Biochemist: The target is shikimate kinase from Methylococcaceae bacterium TMED69, possibly just one domain of it.

Target sequence: MLIKSVIGKVTKSITIIGPMGAGKTTVGLGLSRALGFDFIDMDKEIEKSTGAEISWIFEKEGETGFRKREKKLLNDLSRKVNIVVSTGGGIISDKENRETLKNFSTVFFLMCEPQTSLKRTKNDQNRPLLLNTNRLEKLKELYEKRKSAYSYTAHYTIDVNKMSSKAAINKILTVLKNGQS

Starting binder, a 65-residue minibinder: DEEEEDLDLDELVERISDLLMMPYEIGEPPDASQRREYRRIRRETKKAKDDGDMDELRRILRRFQ

Computed backbone of the complex, before any changes:
Amino acid sequence: MLIKSVIGKVTKSITIIGPMGAGKTTVGLGLSRALGFDFIDMDKEIEKSTGAEISWIFEKEGETGFRKREKKLLNDLSRKVNIVVSTGGGIISDKENRETLKNFSTVFFLMCEPQTSLKRTKNDQNRPLLLNTNRLEKLKELYEKRKSAYSYTAHYTIDVNKMSSKAAINKILTVLKNGQS
Amino acid sequence: DEEEEDLDLDELVERISDLLMMPYEIGEPPDASQRREYRRIRRETKKAKDDGDMDELRRILRRFQ
């Protein structure tokens, strides 16, 4: 564990961006424990502040209502120190959000290809799932639309396609140690 | 296979949460019947998480559709 050698050198909050299935919350939680930082899952925080599940917010207020709440929360978090934040996959779609993320935090993009994302969100070990080709194509389209924004917003990219969450955590901690020395 | 058994509690919960959100993310929101099933799965997942019941979380993950 690199806790002591990293804690004294980390001066910014950390944010984790990337598509669903990349393991953002698990990685973020592990980082917060290793760094002694508070952990914020933005989707959970929106649920807490509204008293409603994210899916219900989408159904009642649409995507526009959700994105407004997401932006407000991000702005509030940007004034905090020593936090690790896991974000929703679409947070980077808004230009102001991208700039806020880059300015207040060190941004890690967990790069995860759509096919890996689909495998991680379905668990059919005994055969390749009856992949819904429509779903895979939609995930590909979504990733292609977002890919440039992830790359622009990130200070560091971690390829998690063949990497466990534990390995990703350790790699990020190593980058933080080296990048701040 | 062995990947599921290697996941810790947080990883299992996150994968179930991602599965529940996928229809909204790809623009295929669940219909009323599916939403009732999703609410049931959320309740079961919360109970299993609170109980630390890894086997139940694995069972939910395997049967989720």
């Amino acid at each position: 564990m690199l806790i002591k050698s990293v804690i004294g050198k980390v001066t910014k909050s950390i944010t984790i961006i990337g598509p669903m299935g990349a393991g953002k919350t698990t990685v973020g939680l592990g980082l917060s424990r290793a760094l002694g930082f508070d952990f914020i899952d933005m989707d959970k925080e929106i649920e807490k502040s509204t008293g409603a599940e994210i899916s219900w917010i989408f159904e009642k207020e649409g995507e526009t209502g959700f994105r407004k709440r997401e932006k407000k929360l991000l702005n509030d978090l940007s004034r905090k120190v020593n936090i690790v934040v896991s974000t929703g996959g679409g947070i980077i779609s808004d230009k102001e959000n991208r700039e806020t993320l880059k300015n207040f935090s060190t941004v890690f993009f967990l790069m995860c290809e759509p096919q890996t994302s689909l495998k991680r969100t379905k668990n059919d070990q005994n055969r390749p799932l009856l992949l819904n080709t429509n779903r895979l194509e939609k995930l590909k389209e979504l990733y292609e639309k977002r890919k440039s924004a992830y790359s622009y917003t990130a200070h560091y990219t971690i390829d998690v396609n063949k990497m466990s969450s534990k390995a990703a955590i350790n790699k990020i901690l190593t980058v933080l140690k080296n990048g701040q020395s | 296979d062995e990947e599921e058994e290697d996941l810790d509690l947080d990883e299992l919960v996150e994968r179930i949460s991602d599965l529940l959100m996928m229809p909204y993310e790809i623009g295929e929101p669940p219909d009323a019947s599916q939403r009732r099933e999703y609410r049931r799965i959320r309740r079961e997942t919360k109970k299993a998480k609170d109980d630390g019941d890894m086997d139940e979380l694995r069972r939910i993950l395997r049967r989720f559709q």

Where is the site?

Structural biologist: It spans the target's glycine-rich loop and adjoining helix, Met20 to Thr26, with flanking surfaces around Ile54, Thr121 and Leu139. All structures and outcomes here are computed, and none has been checked by experiment. Each design is compared with the best so far, the parent sequence.

Biochemist: What does p.Ser17Arg/Gln34Ile do? Neither binder residue starts with a steady target contact.

Structural biologist: It is computed to be neutral, so the parent sequence stays. Arg17 forms a salt bridge with target Asp41 and Ile34 grazes target Pro128 and Leu129, but small losses elsewhere may offset this.

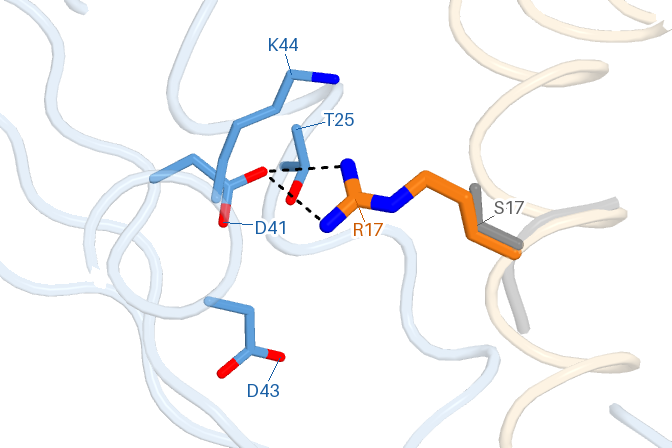
The p.Ser17Arg swap near target Asp41 and Lys44, with the old side chain gray, the new one orange and target residues blue. Each close-up shows one of several predicted models, with close polar atoms joined by dashes; the discussion ignores those that don't recur across predictions.

Biochemist: And p.Met22His/Ile26Thr/Arg39His? Met22 packs against target Met20, Ile26 against target Arg135, Lys138 and Leu139, and Arg39 brushes target Trp56.

Structural biologist: This is computed to be strongly unfavorable, and the binder cannot be placed with confidence. Making two hydrophobic contact residues more polar is a plausible cause, though no swap is isolated.

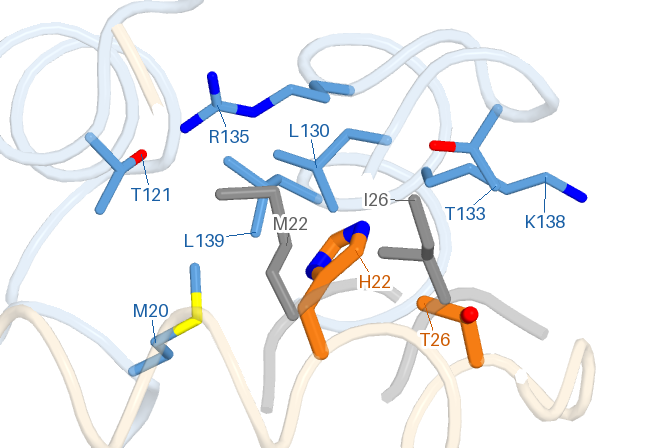
The p.Met22His/Ile26Thr swaps with target Met20, Arg135, Lys138 and Leu139.

Biochemist: In p.Leu19Met/Leu61Gln, Leu19 rests on target Thr121, while Leu61 in the binder's third helix has no lasting partner.

Structural biologist: The pair is computed to be favorable and becomes the parent sequence. Met19 still rests on Thr121 and Gln61 gains no steady partner, so the contacts leave the improvement unexplained.

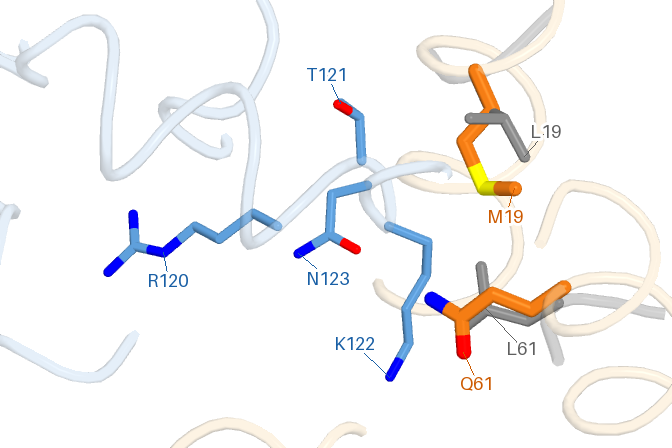
The p.Leu19Met/Leu61Gln swaps near target Thr121 and Lys122.

Biochemist: How about p.Glu25Asp/Glu28Asp? Glu25 lies against target Met20 and Leu142 and pairs with target Arg146; Glu28 packs and pairs with target Lys138.

Structural biologist: Shortening both is computed to be unfavorable. The binder shifts, with Asp25 bridging to target Arg67 and Arg146, and Asp28 to target Arg135. Both lose their packing, suggesting that glutamate's extra carbon matters at one position or both.

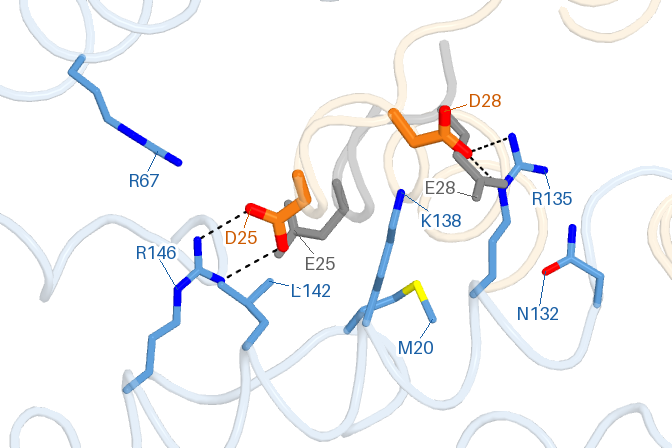
The p.Glu25Asp/Glu28Asp swaps with target Arg67, Arg135, Lys138 and Arg146.

Biochemist: What about p.Glu2Asp/Gln65Asp, at the binder's ends? Glu2 has no steady contact, and Gln65 skims target Lys122, Asn123, Asp124 and Arg127.

Structural biologist: That design is computed to be favorable, and both swaps carry forward. Asp2 remains free, while Asp65 settles against target Lys122. An acid may suit that positive neighbor, but the two swaps cannot be separated.

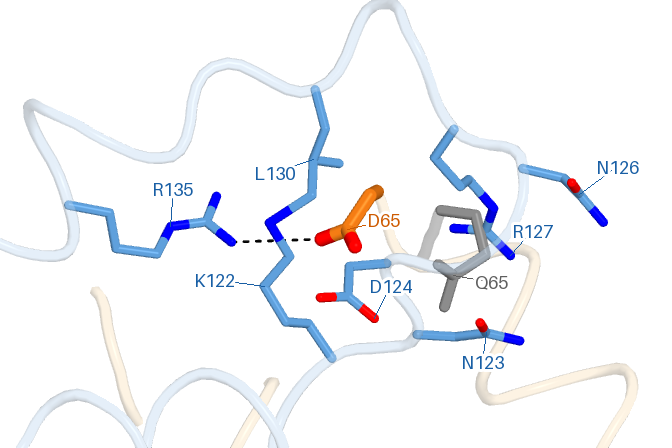
The p.Gln65Asp swap near target Lys122, Asn123 and Arg127.

Biochemist: Take p.Asp1Ser/Asp18Glu/Met21Asn. Asp1 pairs with target Lys119, Asp18 touches target Met20 and hydrogen-bonds to the target's Gly21 backbone, and Met21 packs against target Ile54.

Structural biologist: Together they are computed to be highly unfavorable, leaving no reliable placement. A longer acid might misalign the backbone bond, asparagine might suit isoleucine poorly, or the lost terminal charge might matter.

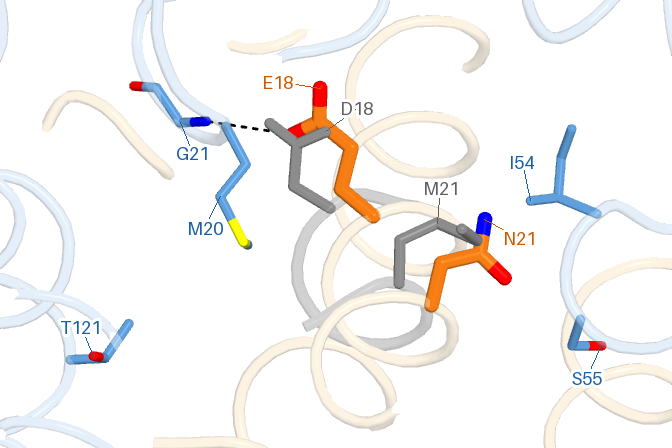
The p.Asp18Glu/Met21Asn swaps with target Met20, Gly21 and Ile54.

Biochemist: And p.Arg42Tyr? Arg42, in the binder's second helix, lies against target Glu53 in a salt bridge.

Structural biologist: On this parent sequence it is computed to be unfavorable. Tyr42 packs against target Glu47 and Glu53 and hydrogen-bonds to Glu47, which apparently does not repay the lost charge pair here.

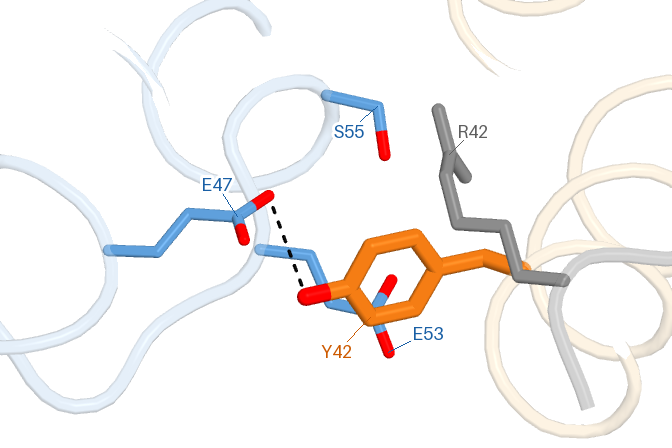
The p.Arg42Tyr swap with target Glu47, Glu53 and Ser55.

Biochemist: What happens with p.Asp10Ala? In the current parent sequence, Asp10 only grazes target Thr26, Leu29 and Arg33.

Structural biologist: Alanine is computed to be favorable and is kept. It scarcely touches target Thr26 and Leu29, but binder Glu4 gains a salt bridge with target Lys166, and binder Leu7 packs against target Thr26. A small, helix-friendly residue may let the first helix seat better.

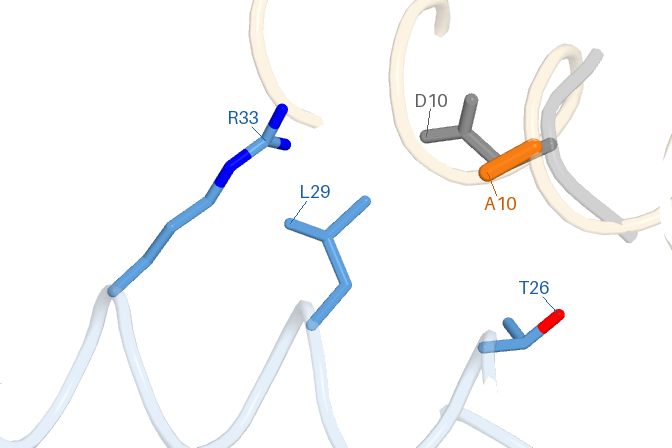
The p.Asp10Ala swap beside target Thr26, Leu29 and Arg33.

Biochemist: Consider p.Met21Tyr/Met22Ala. Met21 contacts target Ile54 and Phe58, and Met22 reaches target Met20, Leu118, Thr121, Arg135 and Leu139.

Structural biologist: The change is computed to be unfavorable. Tyr21 packs against target Ile54 and Ser55 and hydrogen-bonds to target Glu47, but Ala22 retains only target Met20. The space left by that methionine is a likely cost, though tyrosine may contribute.

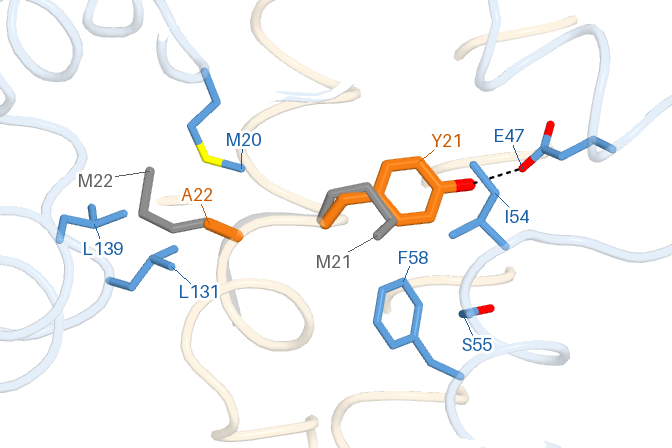
The p.Met21Tyr/Met22Ala swaps with target Met20, Glu47, Ile54 and Phe58.

Biochemist: What of p.Arg42Tyr/Lys47Ala? Arg42 now hydrogen-bonds to target Ser55 besides pairing with target Glu53; binder Lys47 has no steady contact.

Structural biologist: This one is computed to be neutral and is set aside. Tyr42 packs against target Glu53 and hydrogen-bonds to target Glu47, while Ala47 stays clear. The milder outcome for tyrosine could reflect either the second swap or the changed parent sequence.

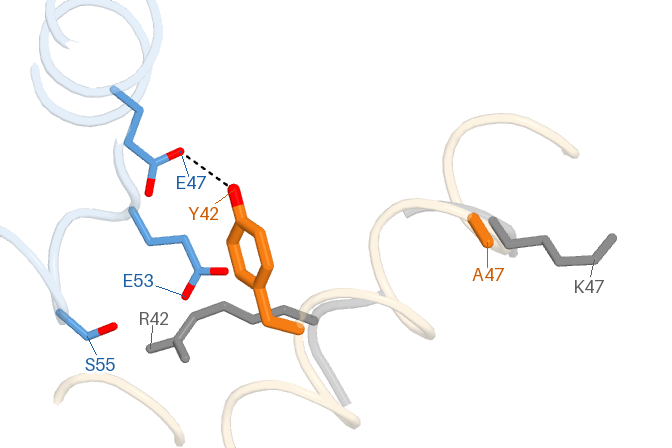
The p.Arg42Tyr/Lys47Ala swaps, shown with target Glu47, Glu53 and Ser55.

Biochemist: And p.Glu14Arg? Glu14 packs against target Gly23 and Thr25, hydrogen-bonding to the target backbone from Lys24 to Thr26 and to the Thr26 side chain.

Structural biologist: Reversing that charge is computed to be strongly unfavorable. Arg14 finds salt bridges with target Asp41 and Asp43, but loses those hydrogen bonds and approaches the positive target Lys24. Such loops normally cradle phosphate with their backbone NH groups, so glutamate probably serves as a stand-in that arginine cannot replace.

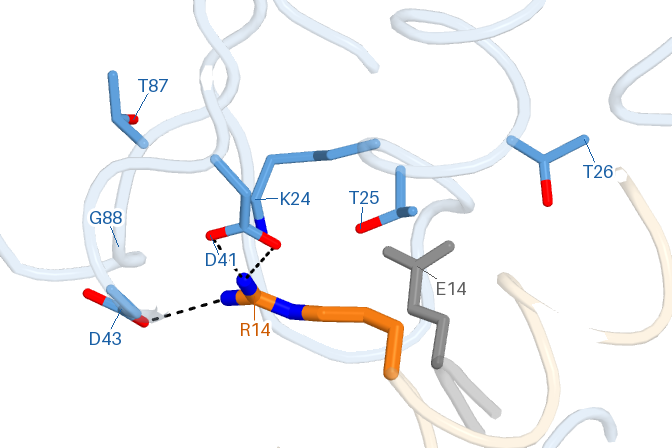
The p.Glu14Arg swap with target Lys24, Thr25, Thr26, Asp41 and Asp43.

Biochemist: How does p.Met19Ser/Met21Tyr fare? Met19 lies on target Thr121 and Lys122, and Met21 on target Ile54 and Phe58.

Structural biologist: It is computed to make little difference, and neither swap is kept. Ser19 hydrogen-bonds to the target's Thr121 backbone, perhaps compensating for lost packing, and Tyr21 keeps target Ile54. Tolerance of tyrosine here points toward Ala22 as the earlier problem, without proving it.

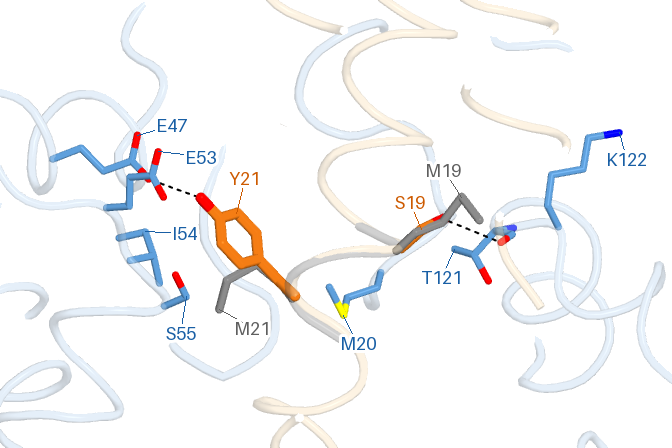
The p.Met19Ser/Met21Tyr swaps near target Ile54, Thr121 and Lys122.

Biochemist: Suppose the design is p.Ser17Arg/Met19Ser/Met21Tyr. The methionines start as before, and Ser17 just brushes target Lys44.

Structural biologist: That combination is computed to be unfavorable. Arg17 pairs with target Asp41, Ser19 bonds to the target's Thr121 backbone, and Tyr21 bonds to target Glu47. However, binder Leu7 and Asp8 lose contact with target Lys166, so the new interactions may come at the expense of seating farther along the helix.

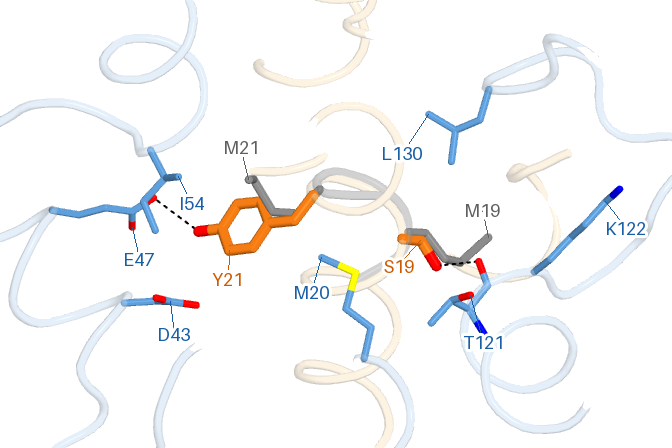
The p.Met19Ser/Met21Tyr swaps with target Glu47, Ile54 and Thr121.

Biochemist: What about p.Arg15Tyr/Met19Ser/Ile26Gln? Arg15 skims target Arg120 and Thr121, Met19 lies on target Thr121 and Lys122, and Ile26 packs against target Lys138 and Leu139.

Structural biologist: These swaps are computed to be unfavorable by a wide margin. The binder moves: Tyr15 meets target Thr121, Ser19 bonds to target Arg135, and Gln26 bonds to the target's Lys138 backbone but leaves Leu139. Both designs with a polar residue at binder position 26 fare badly, hinting at a hydrophobic preference, though each includes other swaps.

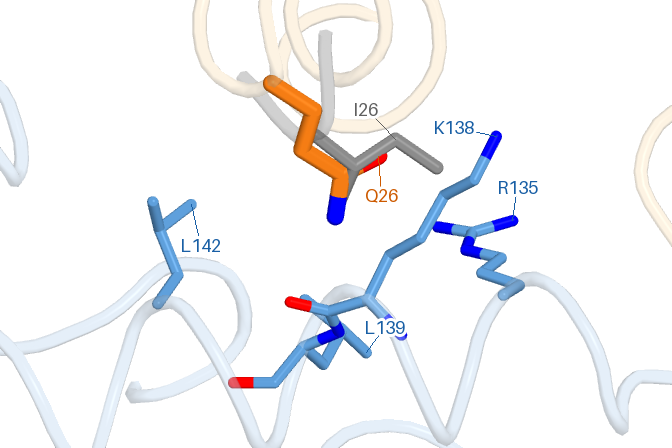
The p.Ile26Gln swap with target Arg135, Lys138, Leu139 and Leu142.

Biochemist: And p.Arg42Tyr alone, with Ala10 in the parent sequence? Arg42 holds target Glu53 and Ser55.

Structural biologist: Here it is computed to be neutral and is not adopted. Tyr42 again engages target Glu47 and Glu53, while binder Asp6 gains contact with target Arg33. Its effect appears to depend on background, and tolerating it does not require p.Lys47Ala.

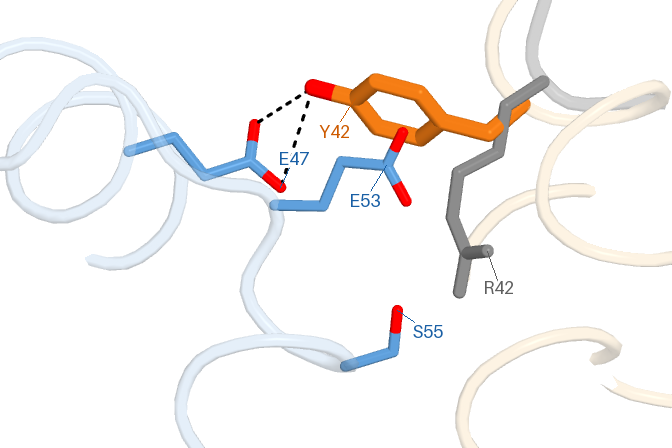
The p.Arg42Tyr swap beside target Glu47, Glu53 and Ser55.

Biochemist: What about p.Ser17Arg by itself, replacing that faint contact with target Lys44?

Structural biologist: Again the result is computed to be neutral, leaving the parent sequence unchanged. Arg17 hydrogen-bonds to target Thr25 and pairs with target Asp41. The cost of ordering a long side chain and shedding its water may cancel the benefit.

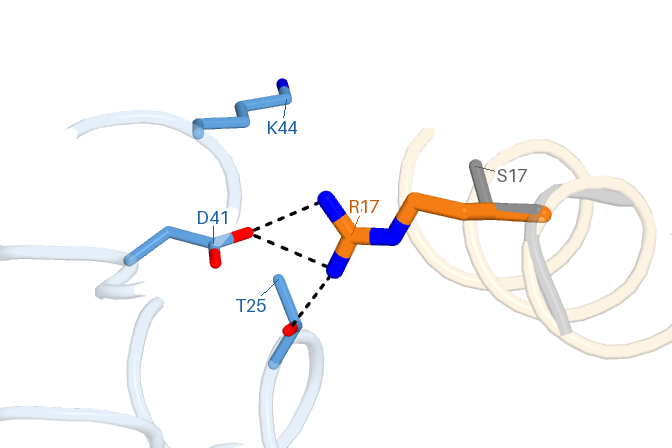
The p.Ser17Arg swap with target Thr25, Asp41 and Lys44.

Biochemist: And p.Ser17Arg/Arg42Tyr/Lys49Glu? Ser17 grazes target Lys44, Arg42 holds target Glu53 and Ser55, and Lys49 has no steady partner.

Structural biologist: The trio is computed to be favorable and becomes the parent sequence. Glu49 forms a salt bridge with target Lys44, Arg17 packs against that lysine and pairs with target Glu47, and Tyr42 rests on target Glu53. Binder Lys49 sits near target Lys44 in the other Arg17 designs on this background, so reversing its charge may turn repulsion into attraction. Glu49 is never tested alone, however, and the gain may need the combination.

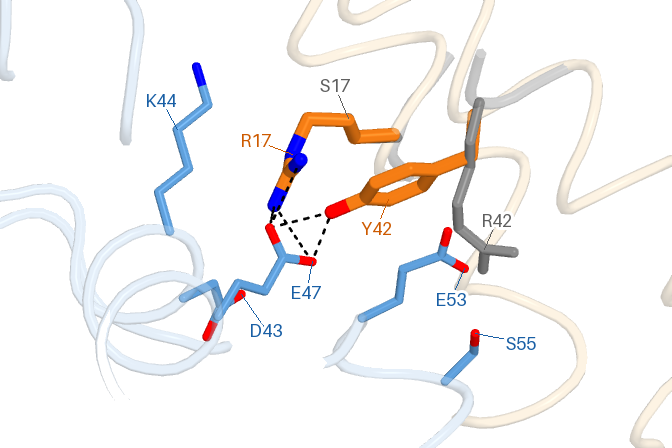
The p.Ser17Arg/Arg42Tyr swaps with target Lys44, Glu47 and Glu53.

Biochemist: Which design is best overall?

Structural biologist: That last one, which carries p.Glu2Asp/Asp10Ala/Ser17Arg/Leu19Met/Arg42Tyr/Lys49Glu/Leu61Gln/Gln65Asp. It is computed to be far more favorable than the start, with a confidently predicted interface.

Final binder: DDEEEDLDLAELVERIRDMLMMPYEIGEPPDASQRREYRRIYRETKKAEDDGDMDELRRIQRRFD

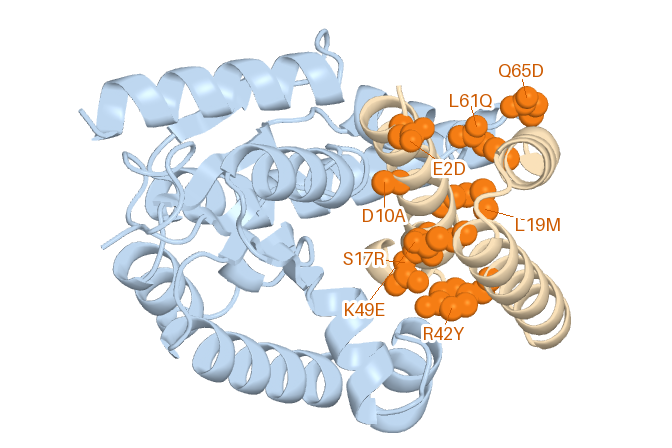
The whole final complex, with the target pale blue, the binder pale orange and side chains that differ from the start as orange spheres.

Biochemist: So what does this target want from a binder?

Structural biologist: The predictions favor an interface carried mainly by the binder's first helix. The clearest preference is for an acid at binder position 14, facing the target backbone from Lys24 to Thr26. Evidence from combined swaps supports keeping binder Asp18 at target Gly21 and sizable hydrophobic side chains at binder positions 21, 22 and 26, against target Ile54, Phe58, Met20 and Leu139. It also supports full-length glutamates at binder positions 25 and 28, reaching target Arg146 and Lys138.

Around that core, the predictions favor alanine at binder position 10, acids facing target Lys122 and Lys166, and binder Arg17 and Glu49 together with Tyr42, complementing target Glu47, Lys44 and Glu53. They argue against a positive charge at binder position 14, shrinking or polarizing the hydrophobic core, and trading established packing or backbone bonds for new salt bridges.